# Recognition of a Dehydrogenase-like Domain by an Antibody Fv

The surface covered by this Fv centres on the target's N-terminal strand and extends over neighbouring helices and loops, mixing hydrophobic and acidic side chains. The target is a short chain dehydrogenase-like proteobacteria domain-containing protein from Erythrobacteraceae.

Target sequence: MAEVYSIDDLPAVPLDAAAAFQESHLQPIRDLLSGDAAALVVVLPPAPKDHDDWRRAIARDLGRAFAPKRVNVIARGSDRATGKLVEYLGGAPGITGQYLPTHD

Starting Fv: VH: QVQLVQSGAEVKKPGASVKVSCKASGYGFVLYLISWVRQAPGQGIEWMGWIFPLYGPTNYAQKVQGRVTMTTDRSTSTAYMDLRSLRSDDTAVYYCARGDGSFVYSKPRSRGMAVWGQGTTVTVSS VL: DVVMTQSPLSLPVTLGQPASISCRSSQSLVTSNGNTYLNWFQQRPGQSPRRLIYKASNRDSGVPDRFSGSGSGTDFTLKISRVEAEDVGFYYCMQNLQAPLTFGGGTKVEIK

In silico complex, binder last:
């Protein structure tokens, strides 16, 4: 069962969103990963494609920094799709460092 | 806009049960803890427990342990608090509240009560 | 259980003047990561509580800057720099370090 860290809103501009993520959310995520969790799913709000680069970079860096713990990042979709993806990633050995959209 | 809308007031006799609903909108329901608290007339606030819709209830307050069940329905984005074997000292306004971000462990520290329902008055009298 | 003690219980204030509310916890609310798990809530007459401050000193979105929180360890303060008419009501501190979540007994702020 994975820990879940969900972010309600980020700024619309990719540079501002990346900065806000680092300033407000990185330390809480480090705190979770320094505890008992074996896996974490970070859930980001939906965003246009011009956010993909910073989101993939963060996912990759978190997965690398906290190996062998698994850290993945998703973009929030519907409740049903988001819940299914979180449950899948929590039980998927070997999957880490990924940025995944929710489909639906 | 994030909202929690609760069911209406209830009048019950001792020994009965009450089930209060809390319908959520404006956010992703499965990813946030829902806390339940109550406030007796003229009194402070007492925490009753919380539930993570994705993983289920994590903790109930000891005072209500064994009498309370917290559940959710993802299809309607609704949380429920069912309190059984009611006593006169259960008379209170019951609130649901949503936290900020969520995770499930024995010491869930990142949960504030950022958004509150309007409250549900439950009166227990013979 | 972490006991939260507020003072004063009643706080009459003059419009435009500062107000200060104390909260003390029976144990430290700071973890090894430096986070402090103390919140402040406002409950206006006839309304639901509203969170003002989280992690001891961070103002929630939409909370006026006349509200500030301070303190660490076991001693915390909520300050209102200049009281306005809409600030009337009850104020509660709450710890969210551990279950059960516990609230202070409340402080009634009223004008005059």
């Amino acid at each position: 069962m994975a820990e879940v860290y969900s972010i309600d809103d980020l700024p619309a501009v990719p540079l501002d969103a990346a900065a806000a993520f680092q300033e407000s959310h990185l330390q809480p995520i480090r705190d979770l990963l320094s505890g008992d969790a074996a896996a974490l799913v970070v859930v980001l709000p939906p965003a246009p494609k011009d956010h993909d680069d910073w989101r993939r970079a963060i996912a990759r860096d978190l997965g690398r920094a906290f190996a062998p713990k698994r850290v993945n990042v998703i973009a929030r979709g519907s409740d049903r799709a988001t819940g299914k993806l979180v449950e899948y990633l929590g039980g998927a050995p070997g999957i880490t460092g990924q940025y995944l959209p929710t489909h639906d | 806009q994030v909202q929690l809308v609760q069911s209406g007031a209830e009048v019950k006799k001792p020994g009965a049960s009450v089930k209060v609903s809390c319908k959520a909108s404006g956010y992703g329901f499965v990813l946030y803890l829902i806390s339940w608290v109550r406030q007796a007339p003229g009194q402070g606030i007492e925490w009753m427990g919380w539930i993570f819709p994705l993983y289920g209830p994590t903790n109930y307050a000891q005072k209500v342990q064994g009498r309370v069940t917290m559940t959710t329905d993802r299809s309607t984005s609704t949380a429920y608090m069912d309190l059984r074997s009611l006593r006169s000292d259960d008379t209170a306004v019951y609130y649901c509240a949503r936290g900020d971000g969520s995770f499930v462990y024995s010491k869930p520290r990142s949960r504030g009560m950022a958004v509150w329902g309007q409250g549900t008055t439950v009166t227990v009298s013979s | 259980d972490v006991v939260m003690t507020q003072s004063p219980l009643s706080l009459p204030v003059t419009l435009g003047q500062p107000a200060s509310i104390s909260c003390r916890s029976s144990q430290s609310l700071v973890t090894s990561n430096g986070n402090t798990y103390l919140n402040w809530f406002q409950q206006r007459p006839g309304q639901s509580p509203r969170r003002l401050i989280y992690k001891a000193s961070n103002r929630d979105s939409g909370v006026p800057d006349r509200f500030s929180g301070s303190g660490s360890g076991t001693d915390f303060t909520l300050k209102i720099s200049r009281v306005e008419a809409e600030d009337v009501g009850f104020y509660y501190c709450m710890q969210n370090l551990q279950a059960p979540l516990t609230f202070g007994g409340g402080t009634k702020v009223e004008i005059k």

Binding has not been measured; all structures and outcomes here are computed predictions. Binder residues are marked VH or VL, and unmarked residues belong to the target. Numbering runs sequentially along each chain. Each variant is made from, and compared with, the baseline, the best design so far.

## 1. VH S102R/VL N33P

The VH S102R/VL N33P change greatly decreases predicted affinity. In the starting design, VH Ser102 of CDR-H3 grazes Val4, Tyr5 and Ser6, while VL Asn33 of CDR-L1 brushes Asp31. The variant cannot be placed reliably on the target. Arginine may crowd the strand, or proline may distort CDR-L1.

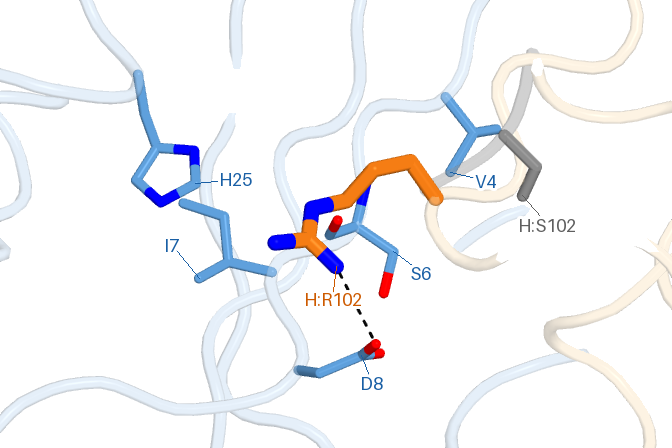
VH S102R near Val4, Ser6 and Asp8, with the old side chain gray, the new one orange and target residues blue. In every panel, a dashed line is a polar contact in that particular model; some don't hold up in repeat predictions, and the text doesn't count them.

## 2. VH G101R/Y105W

If VH G101R/Y105W is made, the Fv is expected to bind far worse. Both sites lie in CDR-H3, where VH Gly101 lightly contacts Ser6 and VH Tyr105 skims Glu3. No dependable binding mode emerges afterwards, perhaps because the loop cannot fit the added bulk beside the strand.

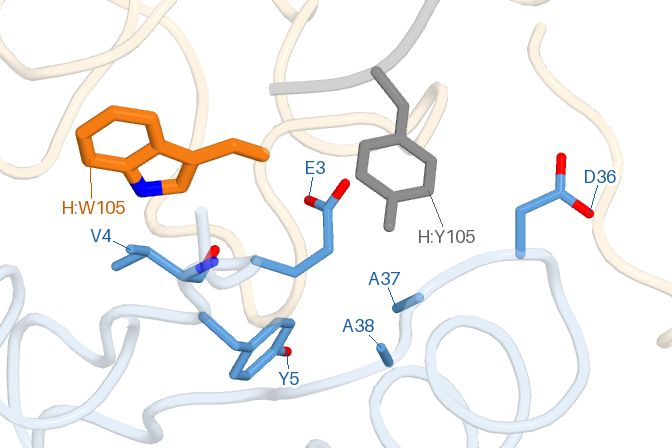
VH Y105W near Glu3, Tyr5 and Asp36, with the variant laid onto the earlier pose.

## 3. VH L54A/Y55F

VH L54A/Y55F yields a much looser predicted binder. In CDR-H2, VH Leu54 rests against helical Gly83, Val86 and Glu87, while VH Tyr55 lies against Met1 and hydrogen-bonds to the Ala2 backbone. The variant's position is uncertain. Alanine gives up hydrophobic surface and phenylalanine lacks the hydroxyl; either loss could be responsible.

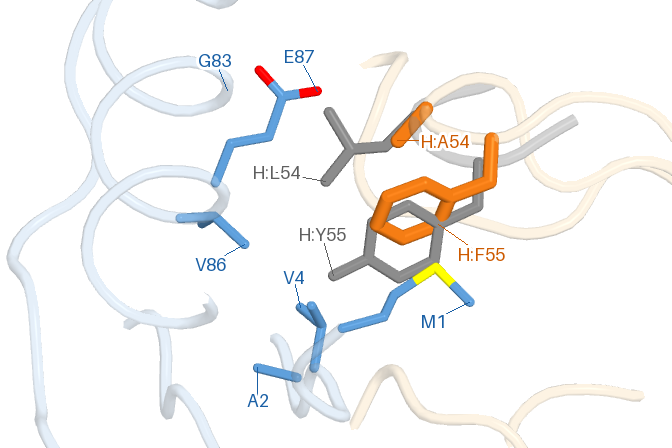
VH L54A/Y55F near Met1, Ala2, Val86 and Glu87, with the variant laid onto the earlier pose.

## 4. VH S102T/F103L

After VH S102T/F103L, the Fv shows a large loss in computed affinity. VH Phe103 pairs backbone to backbone with Val4, next to the lightly engaged VH Ser102, whereas the variant has no well-defined placement. Side chains influence backbone shape, so branched threonine or loss of the aromatic ring may disturb this pairing.

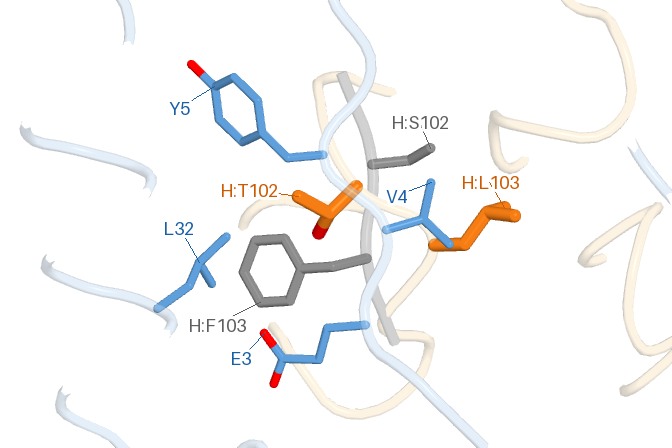
VH S102T/F103L beside Glu3, Val4, Tyr5 and Leu32.

## 5. VH G101Q

The VH G101Q change sharply decreases predicted affinity. Glycine grazes Ser6; glutamine grazes both Tyr5 and Ser6, and VH Val104 gains packing against Glu3. These contacts do not explain the loss. Since the variant with arginine here also fares badly, the loop may need glycine's small size or backbone freedom.

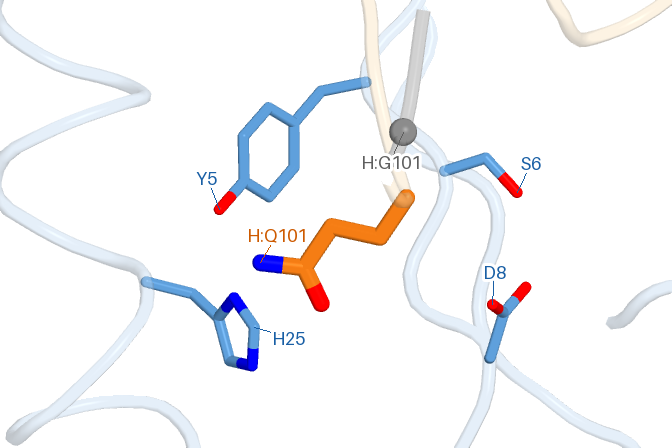
VH G101Q near Tyr5, Ser6, Asp8 and His25.

## 6. VH V30I/V104S

If VH V30I/V104S is made, the Fv is predicted to bind better. In CDR-H1, VH Ile30 rests against Asp79 as valine does. VH Ser104 turns a marginal contact with Glu3 into packing and a hydrogen bond. VH Gly101 also gains a backbone pairing with Ser6, and VH Tyr55 meets Glu87. A hydroxyl facing a carboxylate is a plausible source of the gain, although neither change is tested alone. Both enter the baseline.

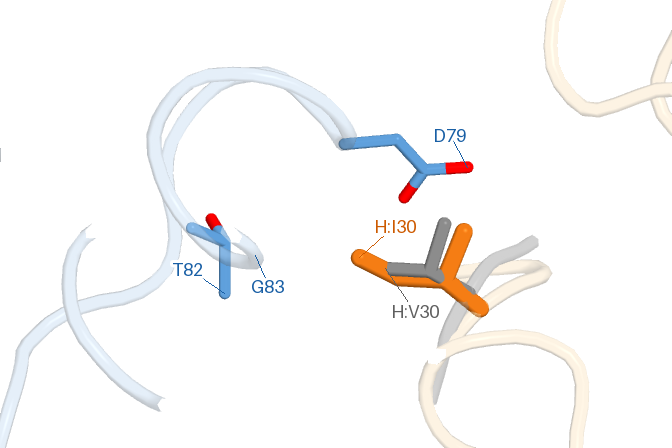
VH V30I beside Asp79, Thr82 and Gly83.

## 7. VH Y105P

VH Y105P yields a tighter predicted binder. VH Tyr105 lies against Met1 and hydrogen-bonds through its backbone to Glu3. Proline, which has no backbone NH, instead nestles against Met1, Ala2 and Glu3. Its fit and rigidity apparently outweigh losing that bond, another between VH Ser106 and Glu3, and the VH Tyr55 contact with Glu87. The proline is carried forward.

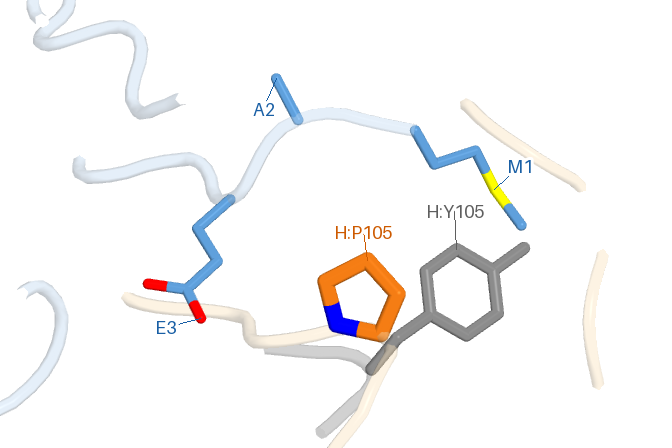
VH Y105P beside Met1, Ala2 and Glu3.

## 8. VH S104N

After VH S104N, the Fv shows a loss in modelled affinity. Asparagine retains serine's packing and hydrogen bond with Glu3, and VH Lys107 gains a salt bridge to Asp36. The contacts leave the decline unexplained, though the shorter serine may fit with less strain.

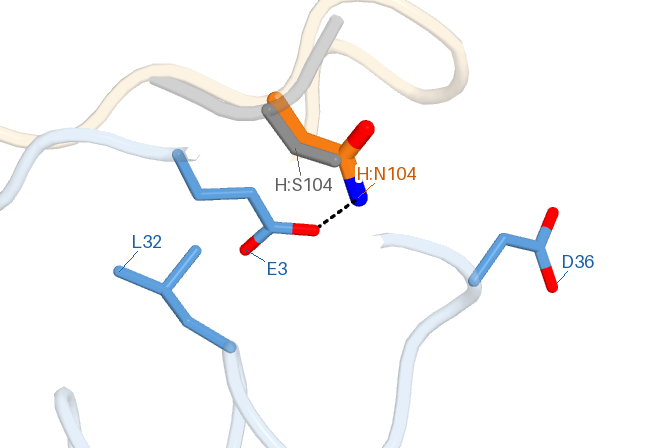
VH S104N near Glu3, Leu32 and Asp36.

## 9. VH L31P/R98K

The VH L31P/R98K change greatly decreases predicted affinity. VH Leu31 sits among Ser6, Val43, Arg76 and Thr82, and VH Arg98 forms a salt bridge with Asp8. The variant finds no convincing orientation. Proline may bend CDR-H1 and underfill the leucine's site, while lysine keeps the charge but lacks arginine's hydrogen-bonding geometry.

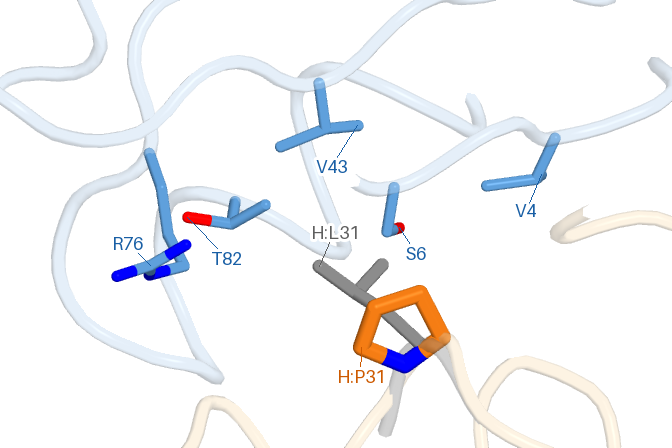
VH L31P near Ser6, Val43, Arg76 and Thr82, with the variant laid onto the earlier pose.

## 10. VH S104N/S106N

If VH S104N/S106N is made, the Fv is expected to bind worse. VH Asn104 again preserves the Glu3 contacts, but VH Asn106 loses serine's faint contact with Glu3 and Asp36. The hydrogen bond between VL Asn33 and Asp31 also disappears. Because VH S104N is unfavorable alone, it may account for this decline too.

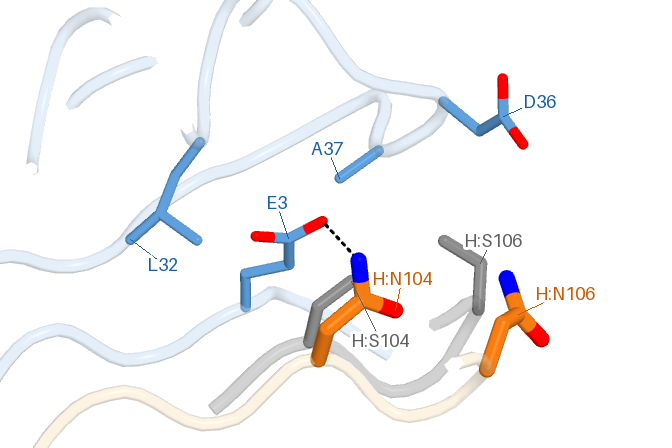
VH S104N/S106N near Glu3, Leu32, Asp36 and Ala37.

## 11. VH Y32D/F103V

VH Y32D/F103V yields a looser predicted binder. VH Tyr32 contacts Ser6 and hydrogen-bonds to Asp8; aspartate makes no lasting contact, possibly because Asp8 repels it. The Fv shifts, moving the backbone partner of VH residue 103 from Val4 to Ser6. New hydrogen bonds form to Tyr5, Asp8 and Asp79, but the VH Arg98 salt bridge and the VH Gly101 pairing with Ser6 are lost. The original strand alignment appears preferable.

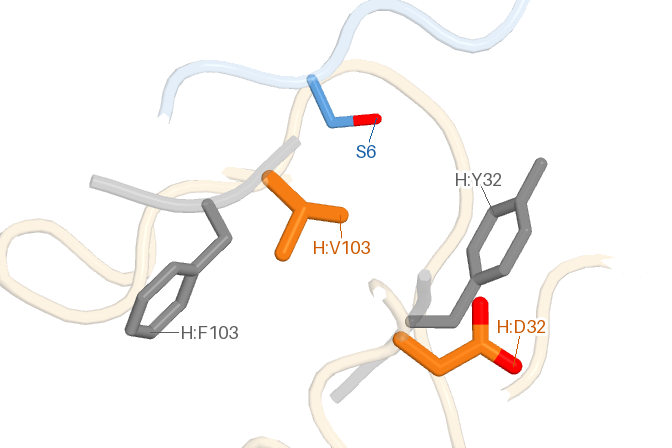
VH Y32D/F103V near Ser6, with the old binder laid onto the new pose.

## 12. VH Y27W/G28S

After VH Y27W/G28S, the Fv shows a large loss in predicted affinity. In CDR-H1, tryptophan loses tyrosine's slight contact with Asp8, while serine hydrogen-bonds to Asp79, which glycine only brushes. Elsewhere, VH Tyr32 loses its packing against Ser6 and VH Arg98 its bridge to Asp8. This suggests that disturbed neighbours cost more than the new bond returns.

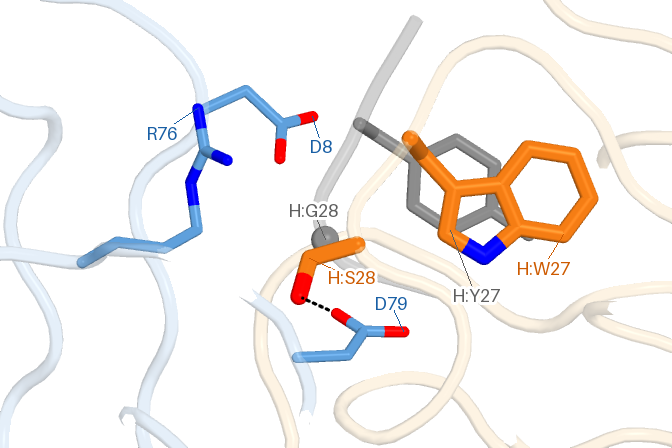
VH Y27W/G28S near Asp8, Arg76 and Asp79.

## 13. VH I30T/VL N33H

The VH I30T/VL N33H change increases predicted affinity. VH Thr30 replaces nonpolar packing against Asp79 with backbone and side-chain hydrogen bonds, plausibly a better match for an acid. VL His33 keeps the bond to Asp31 and adds packing against the target's Arg30, while VL Thr31 also bonds to Asp31. VH Leu31 trades Ser6 for Val86, and VH Ser102 loosens from Leu32. Both changes are kept, their separate contributions unresolved.

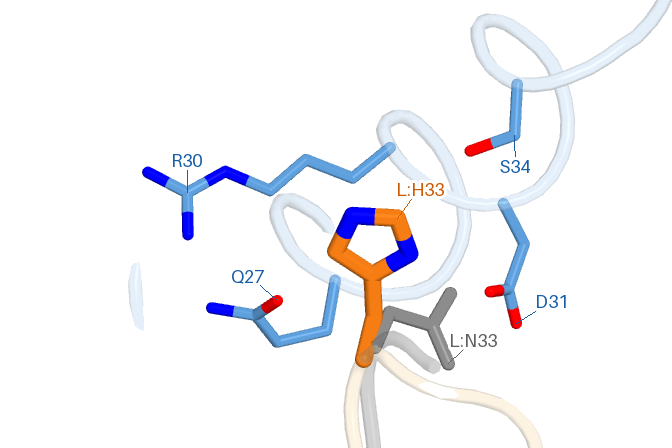
VL N33H near the target's Gln27, Arg30 and Asp31, with the old binder laid onto the new pose.

## 14. VH T30R/S102A

If VH T30R/S102A is made, the Fv is predicted to bind better. VH Arg30 keeps the backbone bond to Asp79, forms a salt bridge with it and lies along Asp79 and Arg80. VH Ala102 settles against Tyr5, which serine only grazes. Charge pairing and a compact methyl group may both help, although VH Leu31 loses its contact with Val86 and VH Phe103 with Met1. Both changes join the baseline.

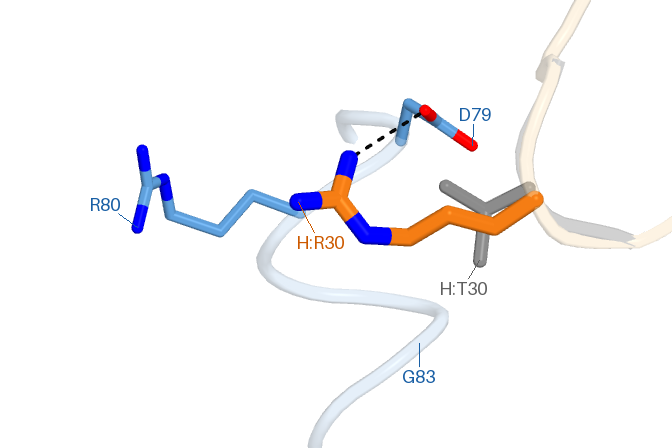
VH T30R beside Asp79, Arg80 and Gly83.

## 15. VH S106T

VH S106T yields a binder with about the same predicted affinity as the baseline. Serine hydrogen-bonds to the Asp36 backbone, whereas threonine, with its extra methyl group, leans against Ala37. The exchange appears roughly even, and serine stays.

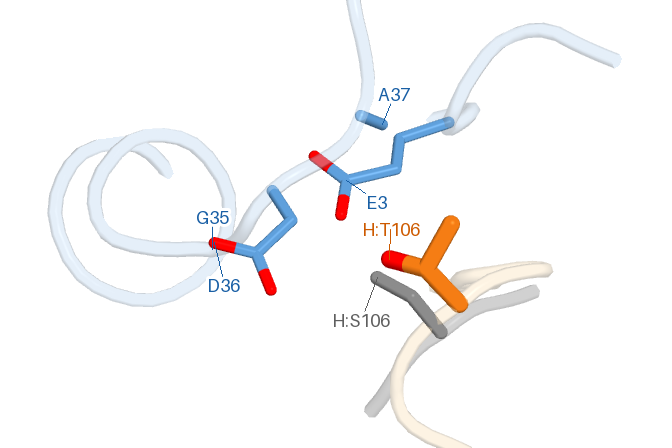
VH S106T near Gly35, Asp36 and Ala37.

## 16. VH R30H/R109H

After VH R30H/R109H, the Fv shows a loss in computed affinity. VH His30 contacts Asp79 and bonds to its backbone, but lacks the salt bridge and the reach to Arg80, as suits a shorter, mostly neutral side chain. In CDR-H3, VH His109 sits more closely against Asp31 than arginine does. That apparently fails to compensate, especially as VH Phe29 loses its bond to Asp79, and packing against Thr82 and Glu3 is reduced.

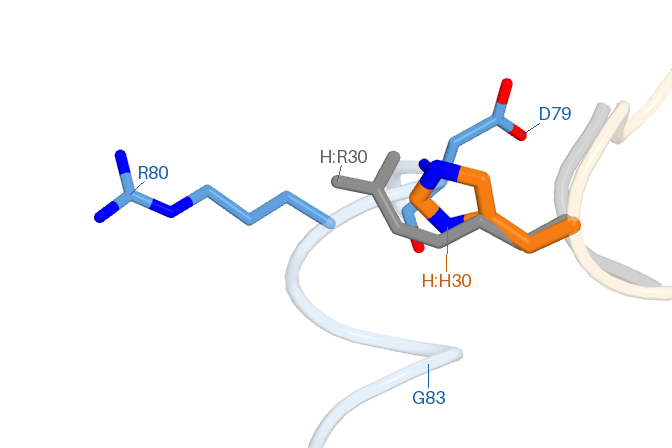
VH R30H beside Asp79, Arg80 and Gly83.

## What the target asks of a binder

The best design is variant 14, which carries VH V30R/S102A/V104S/Y105P and VL N33H. It is predicted to bind far better than the starting Fv, and its interface is modelled with confidence.

Final Fv: VH: QVQLVQSGAEVKKPGASVKVSCKASGYGFRLYLISWVRQAPGQGIEWMGWIFPLYGPTNYAQKVQGRVTMTTDRSTSTAYMDLRSLRSDDTAVYYCARGDGAFSPSKPRSRGMAVWGQGTTVTVSS VL: DVVMTQSPLSLPVTLGQPASISCRSSQSLVTSHGNTYLNWFQQRPGQSPRRLIYKASNRDSGVPDRFSGSGSGTDFTLKISRVEAEDVGFYYCMQNLQAPLTFGGGTKVEIK

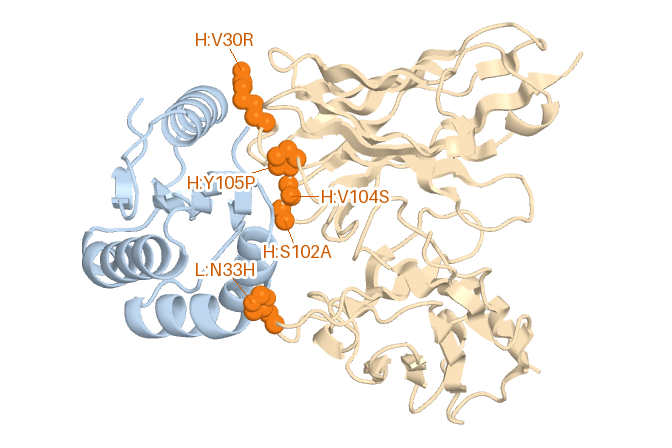
The final complex, with the target pale blue, the binder pale orange and side chains that differ from the start as orange spheres.

The predictions favor a CDR-H3 that pairs with the target's N-terminal strand, VH Gly101 opposite Ser6 and VH Phe103 opposite Val4. Compact residues suit the adjoining positions: VH Ala102 against Tyr5, VH Ser104 bonding to Glu3 and VH Pro105 against Met1. VH position 106 accepts serine or threonine.

Around this core, the favored design gives acidic residues positive or hydrogen-bonding partners. VH Arg30 meets Asp79, VH Tyr32 and VH Arg98 meet Asp8, and VL Thr31, His33, Asn35 and Tyr37 gather around the target's Asp31. VH Leu31, VH Leu54 and VH Tyr55 supply hydrophobic packing at Val43, Val86 and Met1, respectively.

Single changes argue against glutamine at VH 101 and asparagine at VH 104. Paired changes suggest, less directly, avoiding bulk at VH 102, an acid facing Asp8, trimmed CDR-H2 side chains, and disruption of the salt bridges to Asp8 and Asp79.